A nanobody against a SiaC family regulatory phosphoprotein domain

The starting design was a nanobody modelled with all three CDR loops against a helical face of its target, a SiaC family regulatory phosphoprotein domain-containing protein from Bacteroidota. Every structure here was computed, and every outcome was judged from those predicted interfaces rather than measured.

Target sequence: MEDLFYEATHSTPGIALNSSTGTIELYGRSIPENAMNVYKPVLNWLDKYSVQPKETTTLNFKIEFFNTSSSKFILQILKKLEELHRQNFEVKVNWFYNDEDILDLAEDYKELVKIPFAFHEAVLK

Starting nanobody, numbered sequentially along the chain: QVQLVESGGGLVQVGGSLRLSCVVSGSVSDILAMGWYRQAPGKRREMVADIRLSGRANYAGSVKGRFTISRDNAKKTSYLQMNNVKPEDTGVYYCRLLGDGDYWGQGTQVTVSS

Co-folded model of the target and the binder:
């Protein structure tokens, strides 16, 4: 199974999907005109990864800003992780934030999915 | 299938009040936010207000202090209370639901007359 890497741009997030470590990292800014084009590869990767997942799957969420169209795909990613958790695989979400508004958004997502979240205050670039 | 049905639109006099309702029907289990948008003739659809799961609300500057958004999660309903309406508030008002999908209603007409 291939790893997937996209460099961050001004309007699209950096994406690092590592199947050998079970690590998913999203960073930068997510304000794409077509969020489907950005996130569909991540969702497809997760579907393939979930056939034979690692014992532990970790999401490192480092996006400093995201628009409304990105919000639904972020929830879809979290729902796929919740399914792994429901199947008794360990799942961790590390959510990095730089202000209280971002933390409040993260708390909304935590309320909707039954998987472990850890919140980390950090300087995001 | 998820459907959003707006109601409460109509004719209102300048300075008057109107309450819009949006009822969500169908199988939706996860709602991040509900919102109201409006579109005047010849203009782009613009955000009016949204309300998150926590109850925190955001408003467009043009309606802040006059409009109030609320939600009843048990009834899967959002409300937009429009007070002290102005001619600029005329347009079609659309309900929006954001969750693991992005859903819109058909819209309800609000017309502010002098």
């Amino acid at each position: 199974m291939e790893d997937l890497f996209y460099e961050a741009t001004h309007s699209t997030p950096g994406i690092a999907l590592n199947s050998s470590t079970g690590t998913i990292e999203l960073y930068g800014r997510s304000i794409p005109e077509n969020a489907m084009n950005v996130y569909k590869p991540v969702l497809n990767w997760l579907d393939k990864y979930s056939v034979q997942p690692k014992e532990t799957t970790t999401l490192n969420f480092k996006i400093e800003f995201f628009n409304t169209s990105s919000s639904k795909f972020i929830l879809q990613i979290l729902k796929k992780l919740e399914e792994l958790h429901r199947q008794n695989f360990e799942v961790k979400v590390n959510w990095f934030y730089n202000d209280e508004d971002i933390l409040d958004l993260a708390e909304d997502y935590k309320e909707l999915v039954k998987i472990p979240f850890a919140f980390h205050e950090a300087v995001l670039k | 299938q998820v459907q959003l049905v707006e109601s409460g639109g109509g004719l209102v006099q300048v300075g008057g009040s109107l309450r819009l309702s949006c009822v969500v029907s169908g199988s939706v289990s996860d709602i991040l936010a509900m919102g109201w948008y409006r579109q005047a003739p010849g203009k782009r659809r613009e955000m009016v207000a949204d309300i998150r799961l926590s109850g925190r609300a955001n408003y467009a500057g043009s309606v802040k202090g006059r409009f109030t958004i609320s939600r009843d999660n048990a009834k899967k309903t959002s409300y937009l209370q429009m007070n002290n309406v102005k001619p600029e508030d005329t347009g079609v008002y659309y309900c929006r639901l954001l969750g693991d999908g992005d859903y819109w209603g058909q819209g309800t007409q609000v017309t502010v007359s002098s």

In CDR1, D30 formed a salt bridge with target K79 and touched target L112, while L32 lay against target L75, Y109 and L112. In CDR2, R52 paired with target D104 and D108, R56 paired with target D101 and D104, and L53 rested on target E111 and L112. In CDR3, L98 met target T68, D100 met target L75 and Q76, and D102 met target K72. Each candidate was compared with the parent sequence, the best design up to that point.

The candidate R96K/G101E ranked lower. In the parent sequence, these CDR3 residues only grazed target T68 and K72, respectively. The candidate could not be placed reliably, so there was no evidence that its glutamate paired with the target lysine.

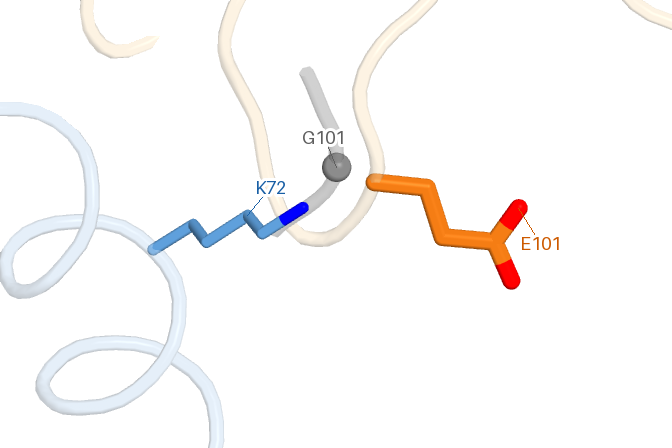
G101E near target K72, with the old side chain gray, the new one orange and target residues blue. Here and below, any dashes link polar atoms that lie close in one sampled model; the text goes by what most predictions agree on, which may be fewer bonds.

A33S/D100Y gave a large predicted gain and became the parent sequence. Position 33 in CDR1 had no steady contact before or after. Y100 kept the aspartate's backbone hydrogen bond to target Q76 and packed against target Q76 and K79 instead of L75. Binder L32 also reached target S71, while binder D30 left target L112. An aromatic ring plausibly suited the long glutamine and lysine side chains, although neither swap was tested alone.

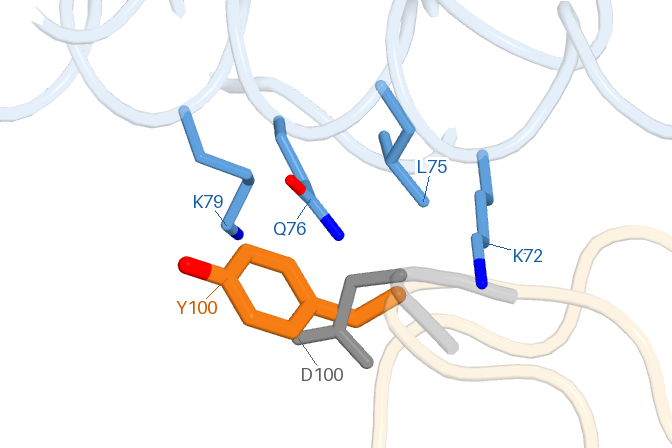
D100Y with target K72, L75, Q76 and K79.

With L53Y/L98Q, the modelled interface deteriorated sharply. L53 had lain against target D108, E111 and L112, and L98 against target T68. No dependable pose emerged, leaving open whether the bulkier ring or the polar amide was the difficulty.

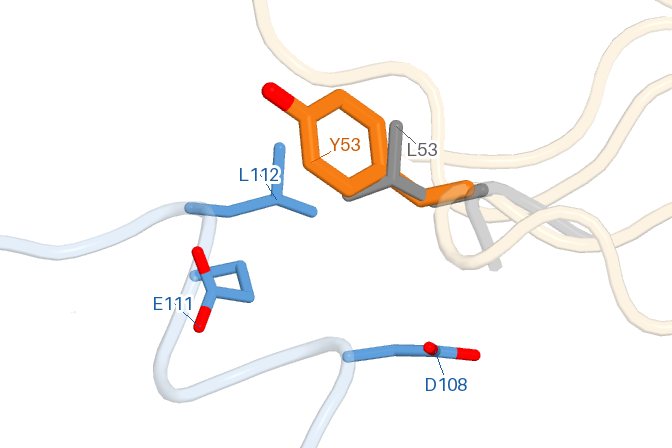
L53Y with target D108, E111 and L112.

R56G/G99M ranked far lower. It removed the CDR2 arginine's salt bridge to target D104 and added a side chain where the CDR3 glycine had just brushed target K72 and L75. Lost charge pairing or crowding could have been responsible, but the pose was too uncertain to tell.

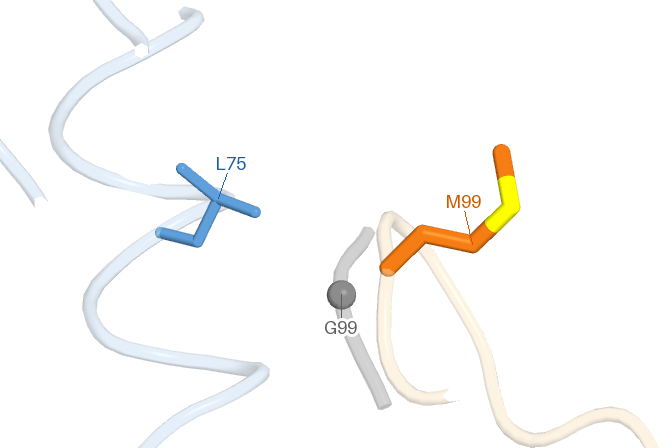
G99M beside target L75.

Predicted affinity fell steeply with D30I/L53Y. Isoleucine could not reproduce the salt bridge from D30 to target K79, and tyrosine again replaced the leucine facing target D108, E111 and L112. Like the earlier candidate carrying Y53, this one had no reliable placement.

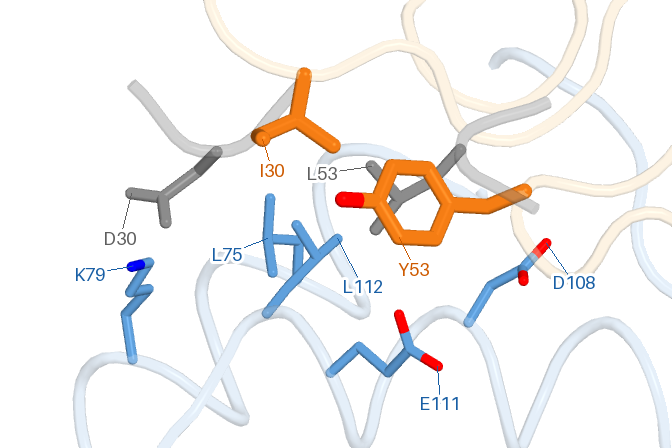
L53Y and D30I with target L75, K79, D108, E111 and L112.

L53I/Y100K was a predicted loss. I53 kept target D108 and L112 but lost E111. K100 retained the backbone hydrogen bond to target Q76 and lay against target L75 and K79, giving up the ring's packing on Q76. A positive charge beside the target lysine may have been unwelcome, though the two swaps were not separated.

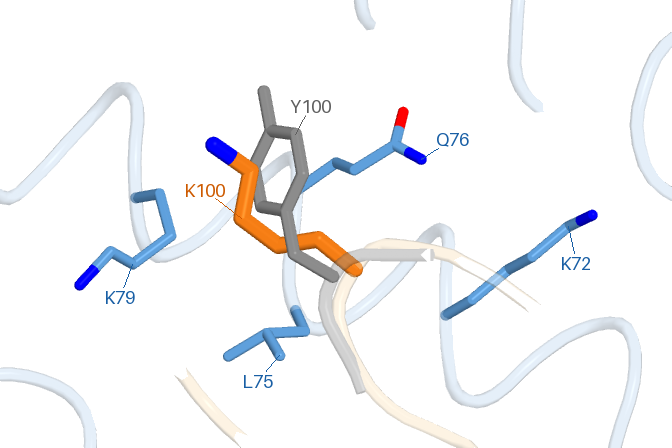
Y100K with target K72, L75, Q76 and K79.

The single swap S54R raised predicted affinity and was carried forward. The CDR2 serine had scarcely reached target D108. Arginine formed salt bridges with target D104 and D108, made backbone hydrogen bonds involving both, and lay along target E107 and D108. Binder R52 gave up some packing on target D104. The long cationic side chain appeared well matched to this acidic helix.

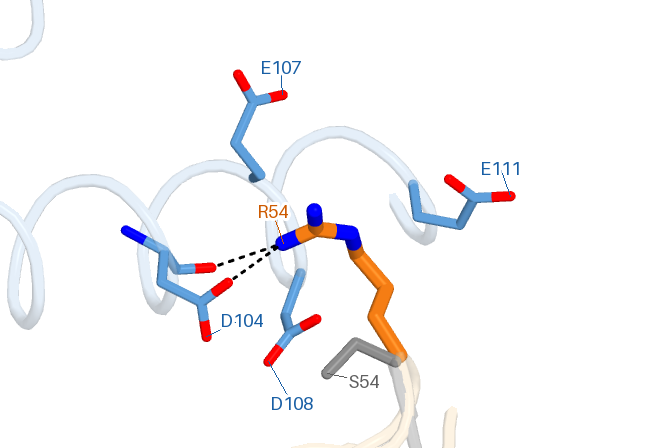
S54R with target D104, E107, D108 and E111.

Y100H, also made alone, ranked lower. Histidine kept the same backbone hydrogen bond to target Q76 and the same packing on target Q76 and K79. The contacts therefore did not explain the loss, though the smaller, more polar ring may have covered that surface less well.

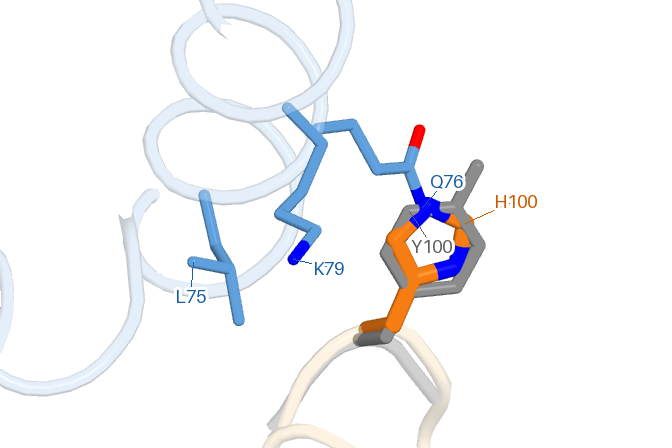
Y100H with target L75, Q76 and K79.

The modelled interface deteriorated with R54K/Y100Q. Lysine only skimmed target E107, D108 and E111, without the arginine's salt bridges or hydrogen bonds, and binder R52 lost its salt bridge to target D104. Q100 kept the backbone hydrogen bond but packed on target L75 and K79 instead of Q76 and K79. Positive charge alone apparently could not reproduce the network made by arginine's guanidinium group, although the loss of tyrosine may also have mattered.

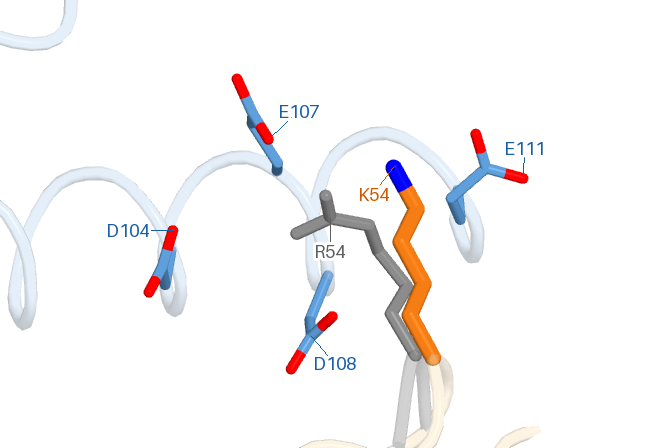
R54K with target D104, E107, D108 and E111.

D30Q/L98R produced a large predicted loss. It neutralized the partner of target K79 and put a long, charged side chain in place of the leucine on target T68. With no trustworthy pose, the cost could not be divided between them.

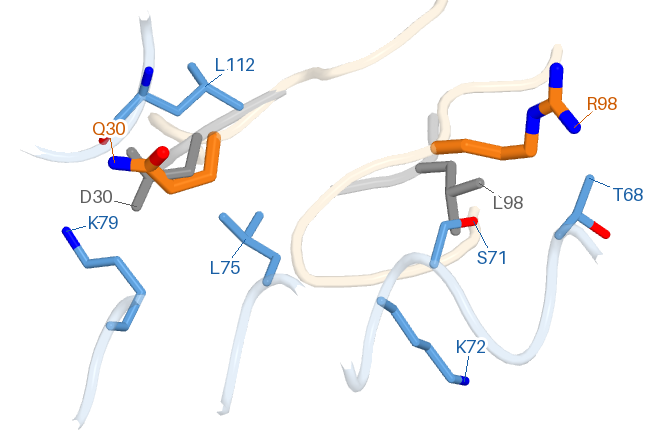
D30Q and L98R with target T68, S71, K72, L75, K79 and L112.

R96N/G99I ranked far below the parent sequence. N96 lost the arginine's faint contact with target T68, while I99 pressed against target T68, S71 and K72. Binder L98 lost target T68, and binder L32 traded target S71 and L75 for D108. The added bulk at position 99 seemed to win contacts by displacing its neighbors.

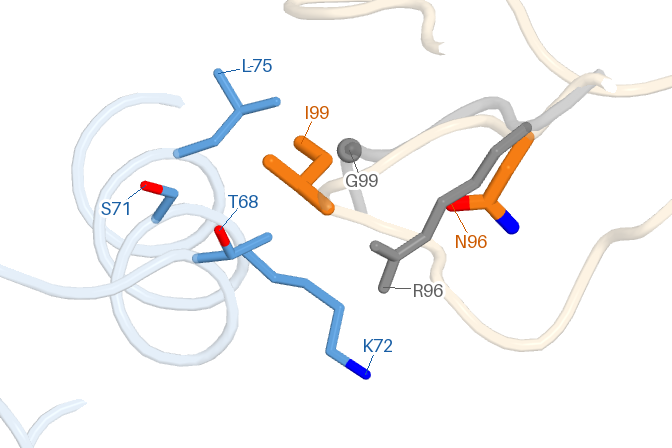
G99I and R96N with target T68, S71, K72 and L75, the old binder laid onto the new pose.

L32S/Y100E was expected to hurt binding greatly. L32 had spanned target S71, L75, Y109 and L112, whereas serine barely reached L112. E100 kept the backbone hydrogen bond and lay against target L75, Q76 and K79, but formed no salt bridge with the lysine. Uncovering the hydrophobic patch beneath position 32 probably contributed.

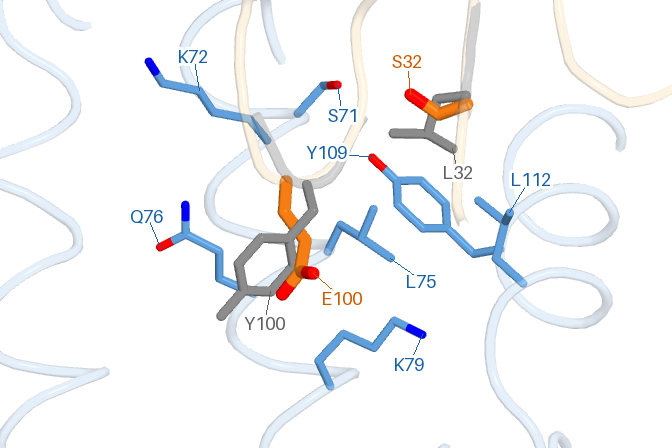
Y100E and L32S with target S71, K72, L75, Q76, K79, Y109 and L112.

For D30V/L98S, predicted affinity dropped sharply. Valine removed the charge that paired with target K79, and serine shortened the side chain resting on target T68. As with the other replacements of D30, the model found no convincing pose.

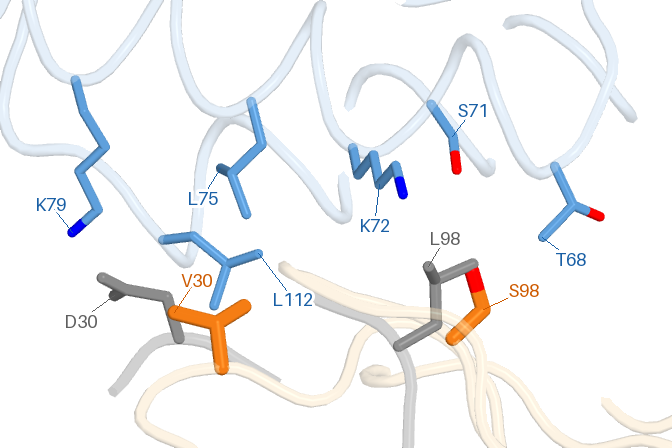
D30V and L98S with target T68, S71, K72, L75, K79 and L112.

S29K/L53I ranked higher and became the parent sequence. Position 29 in CDR1 made no steady contact as either residue, and I53 touched target D108, E111 and L112, as leucine had. Binder L32 and R52 gained packing on target D108 and binder L98 reached target S71, while binder R54 lost its backbone hydrogen bond to target D108. The gain may have reflected a small resettling of the loops. It also suggested that the earlier loss with L53I/Y100K owed more to the lysine.

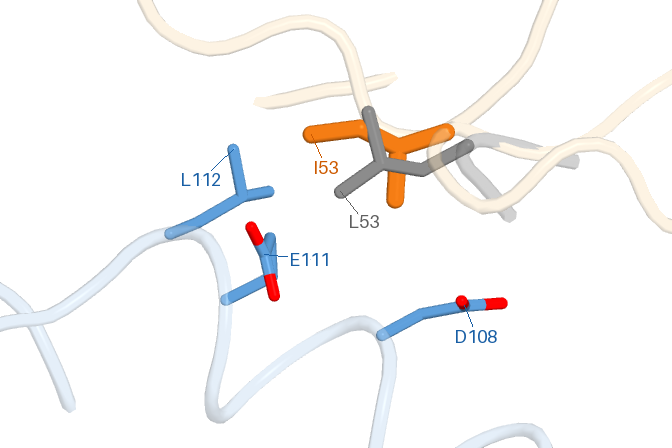
L53I with target D108, E111 and L112.

The modelled interface was much poorer with R52S/G99P. R52 had paired with target D104 and D108 and lain against target L105, but serine offered only a hydrogen bond to target D108. Proline met target K72, while binder R56 lost its salt bridge to target D101. A weakened charge network was a likely cause, perhaps compounded by a stiffer CDR3.

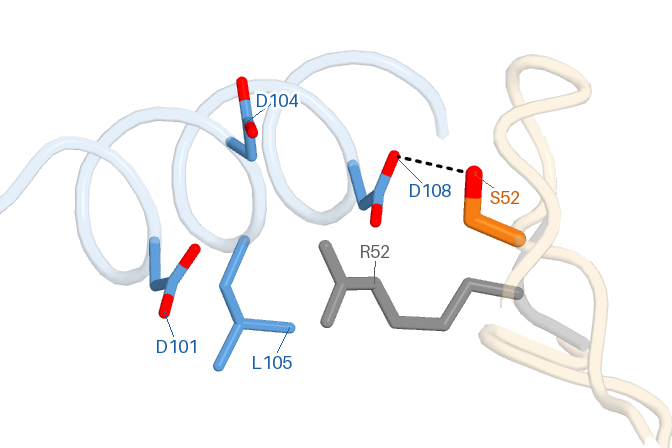
R52S with target D101, D104, L105 and D108.

I53K/L98T brought a large predicted loss. Lysine made only glancing contact with target D108, E111 and L112, where isoleucine had packed. T98 kept target T68 but lost S71, and binder R96 lost a hydrogen bond to target T68. A new salt bridge from binder R54 to target E111 did not compensate. Despite its acidic neighbors, position 53 seemed better served by a nonpolar side chain.

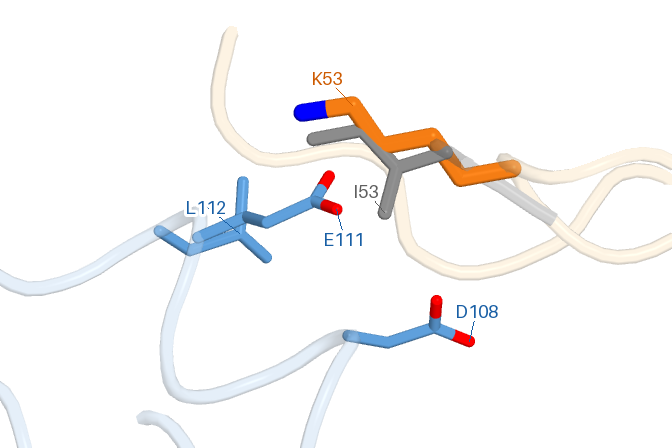
I53K with target D108, E111 and L112.

The modelled interface improved with I53V/A57T, and both swaps were kept. Valine retained target D108 and E111 but let go of L112, and position 57 in CDR2 had no steady contact before or after. Binder R54 gained packing on target E111, while binder R52 lost packing on target D108. The contacts gave no clear reason for the gain.

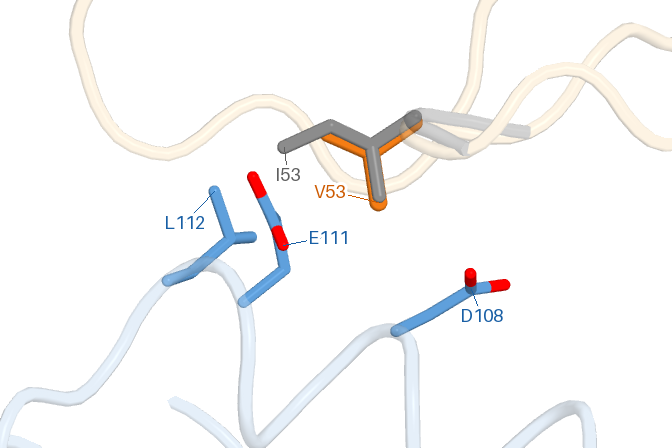
I53V with target D108, E111 and L112.

L32F/G99E ranked far lower. L32 had fitted against target L75, D108, Y109 and L112, and G99 had lain lightly on target K72 and L75. Enlarging both may have crowded the interface, but no reliable pose was available to show it.

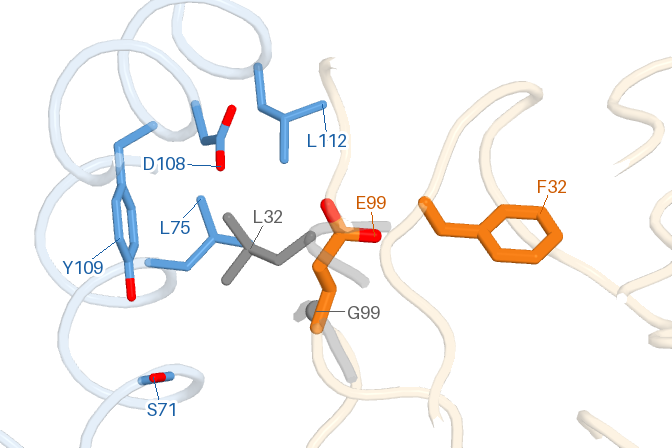
L32F and G99E with target S71, L75, D108, Y109 and L112, the variant laid onto the earlier design's pose.

The best design overall carried S29K/A33S/L53V/S54R/A57T/D100Y. It ranked far above the start, and its interface was predicted with confidence.

Final sequence: QVQLVESGGGLVQVGGSLRLSCVVSGSVKDILSMGWYRQAPGKRREMVADIRVRGRTNYAGSVKGRFTISRDNAKKTSYLQMNNVKPEDTGVYYCRLLGYGDYWGQGTQVTVSS

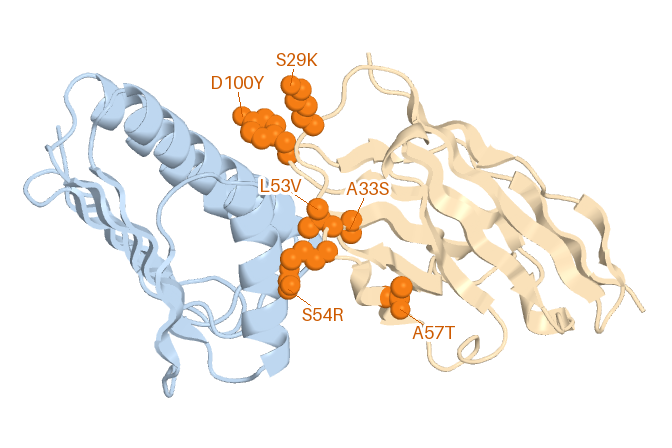
The whole final complex, with the target pale blue, the binder pale orange and the side chains that differ from the start as orange spheres.

The predictions favored a binder that matched each part of this helical face. Arginines at binder positions 52, 54 and 56 engaged the acidic target residues D101, D104 and D108, while binder D30 answered target K79. Leucine at 32 covered target L75, Y109 and L112, and a compact aliphatic residue at 53 sat against target D108 and E111. In CDR3, the favored residues were R96 and L98 by target T68, glycine at 99, and tyrosine at 100 against target Q76 and K79.

The predictions disfavored candidates that removed these charge pairs, replaced the leucines at 32 or 98, put tyrosine or lysine at 53, or gave position 99 a side chain. Most of those lessons came from paired swaps. The firmest, each isolated by a single swap, were the predicted preferences for arginine over serine at 54 and for tyrosine over histidine at 100.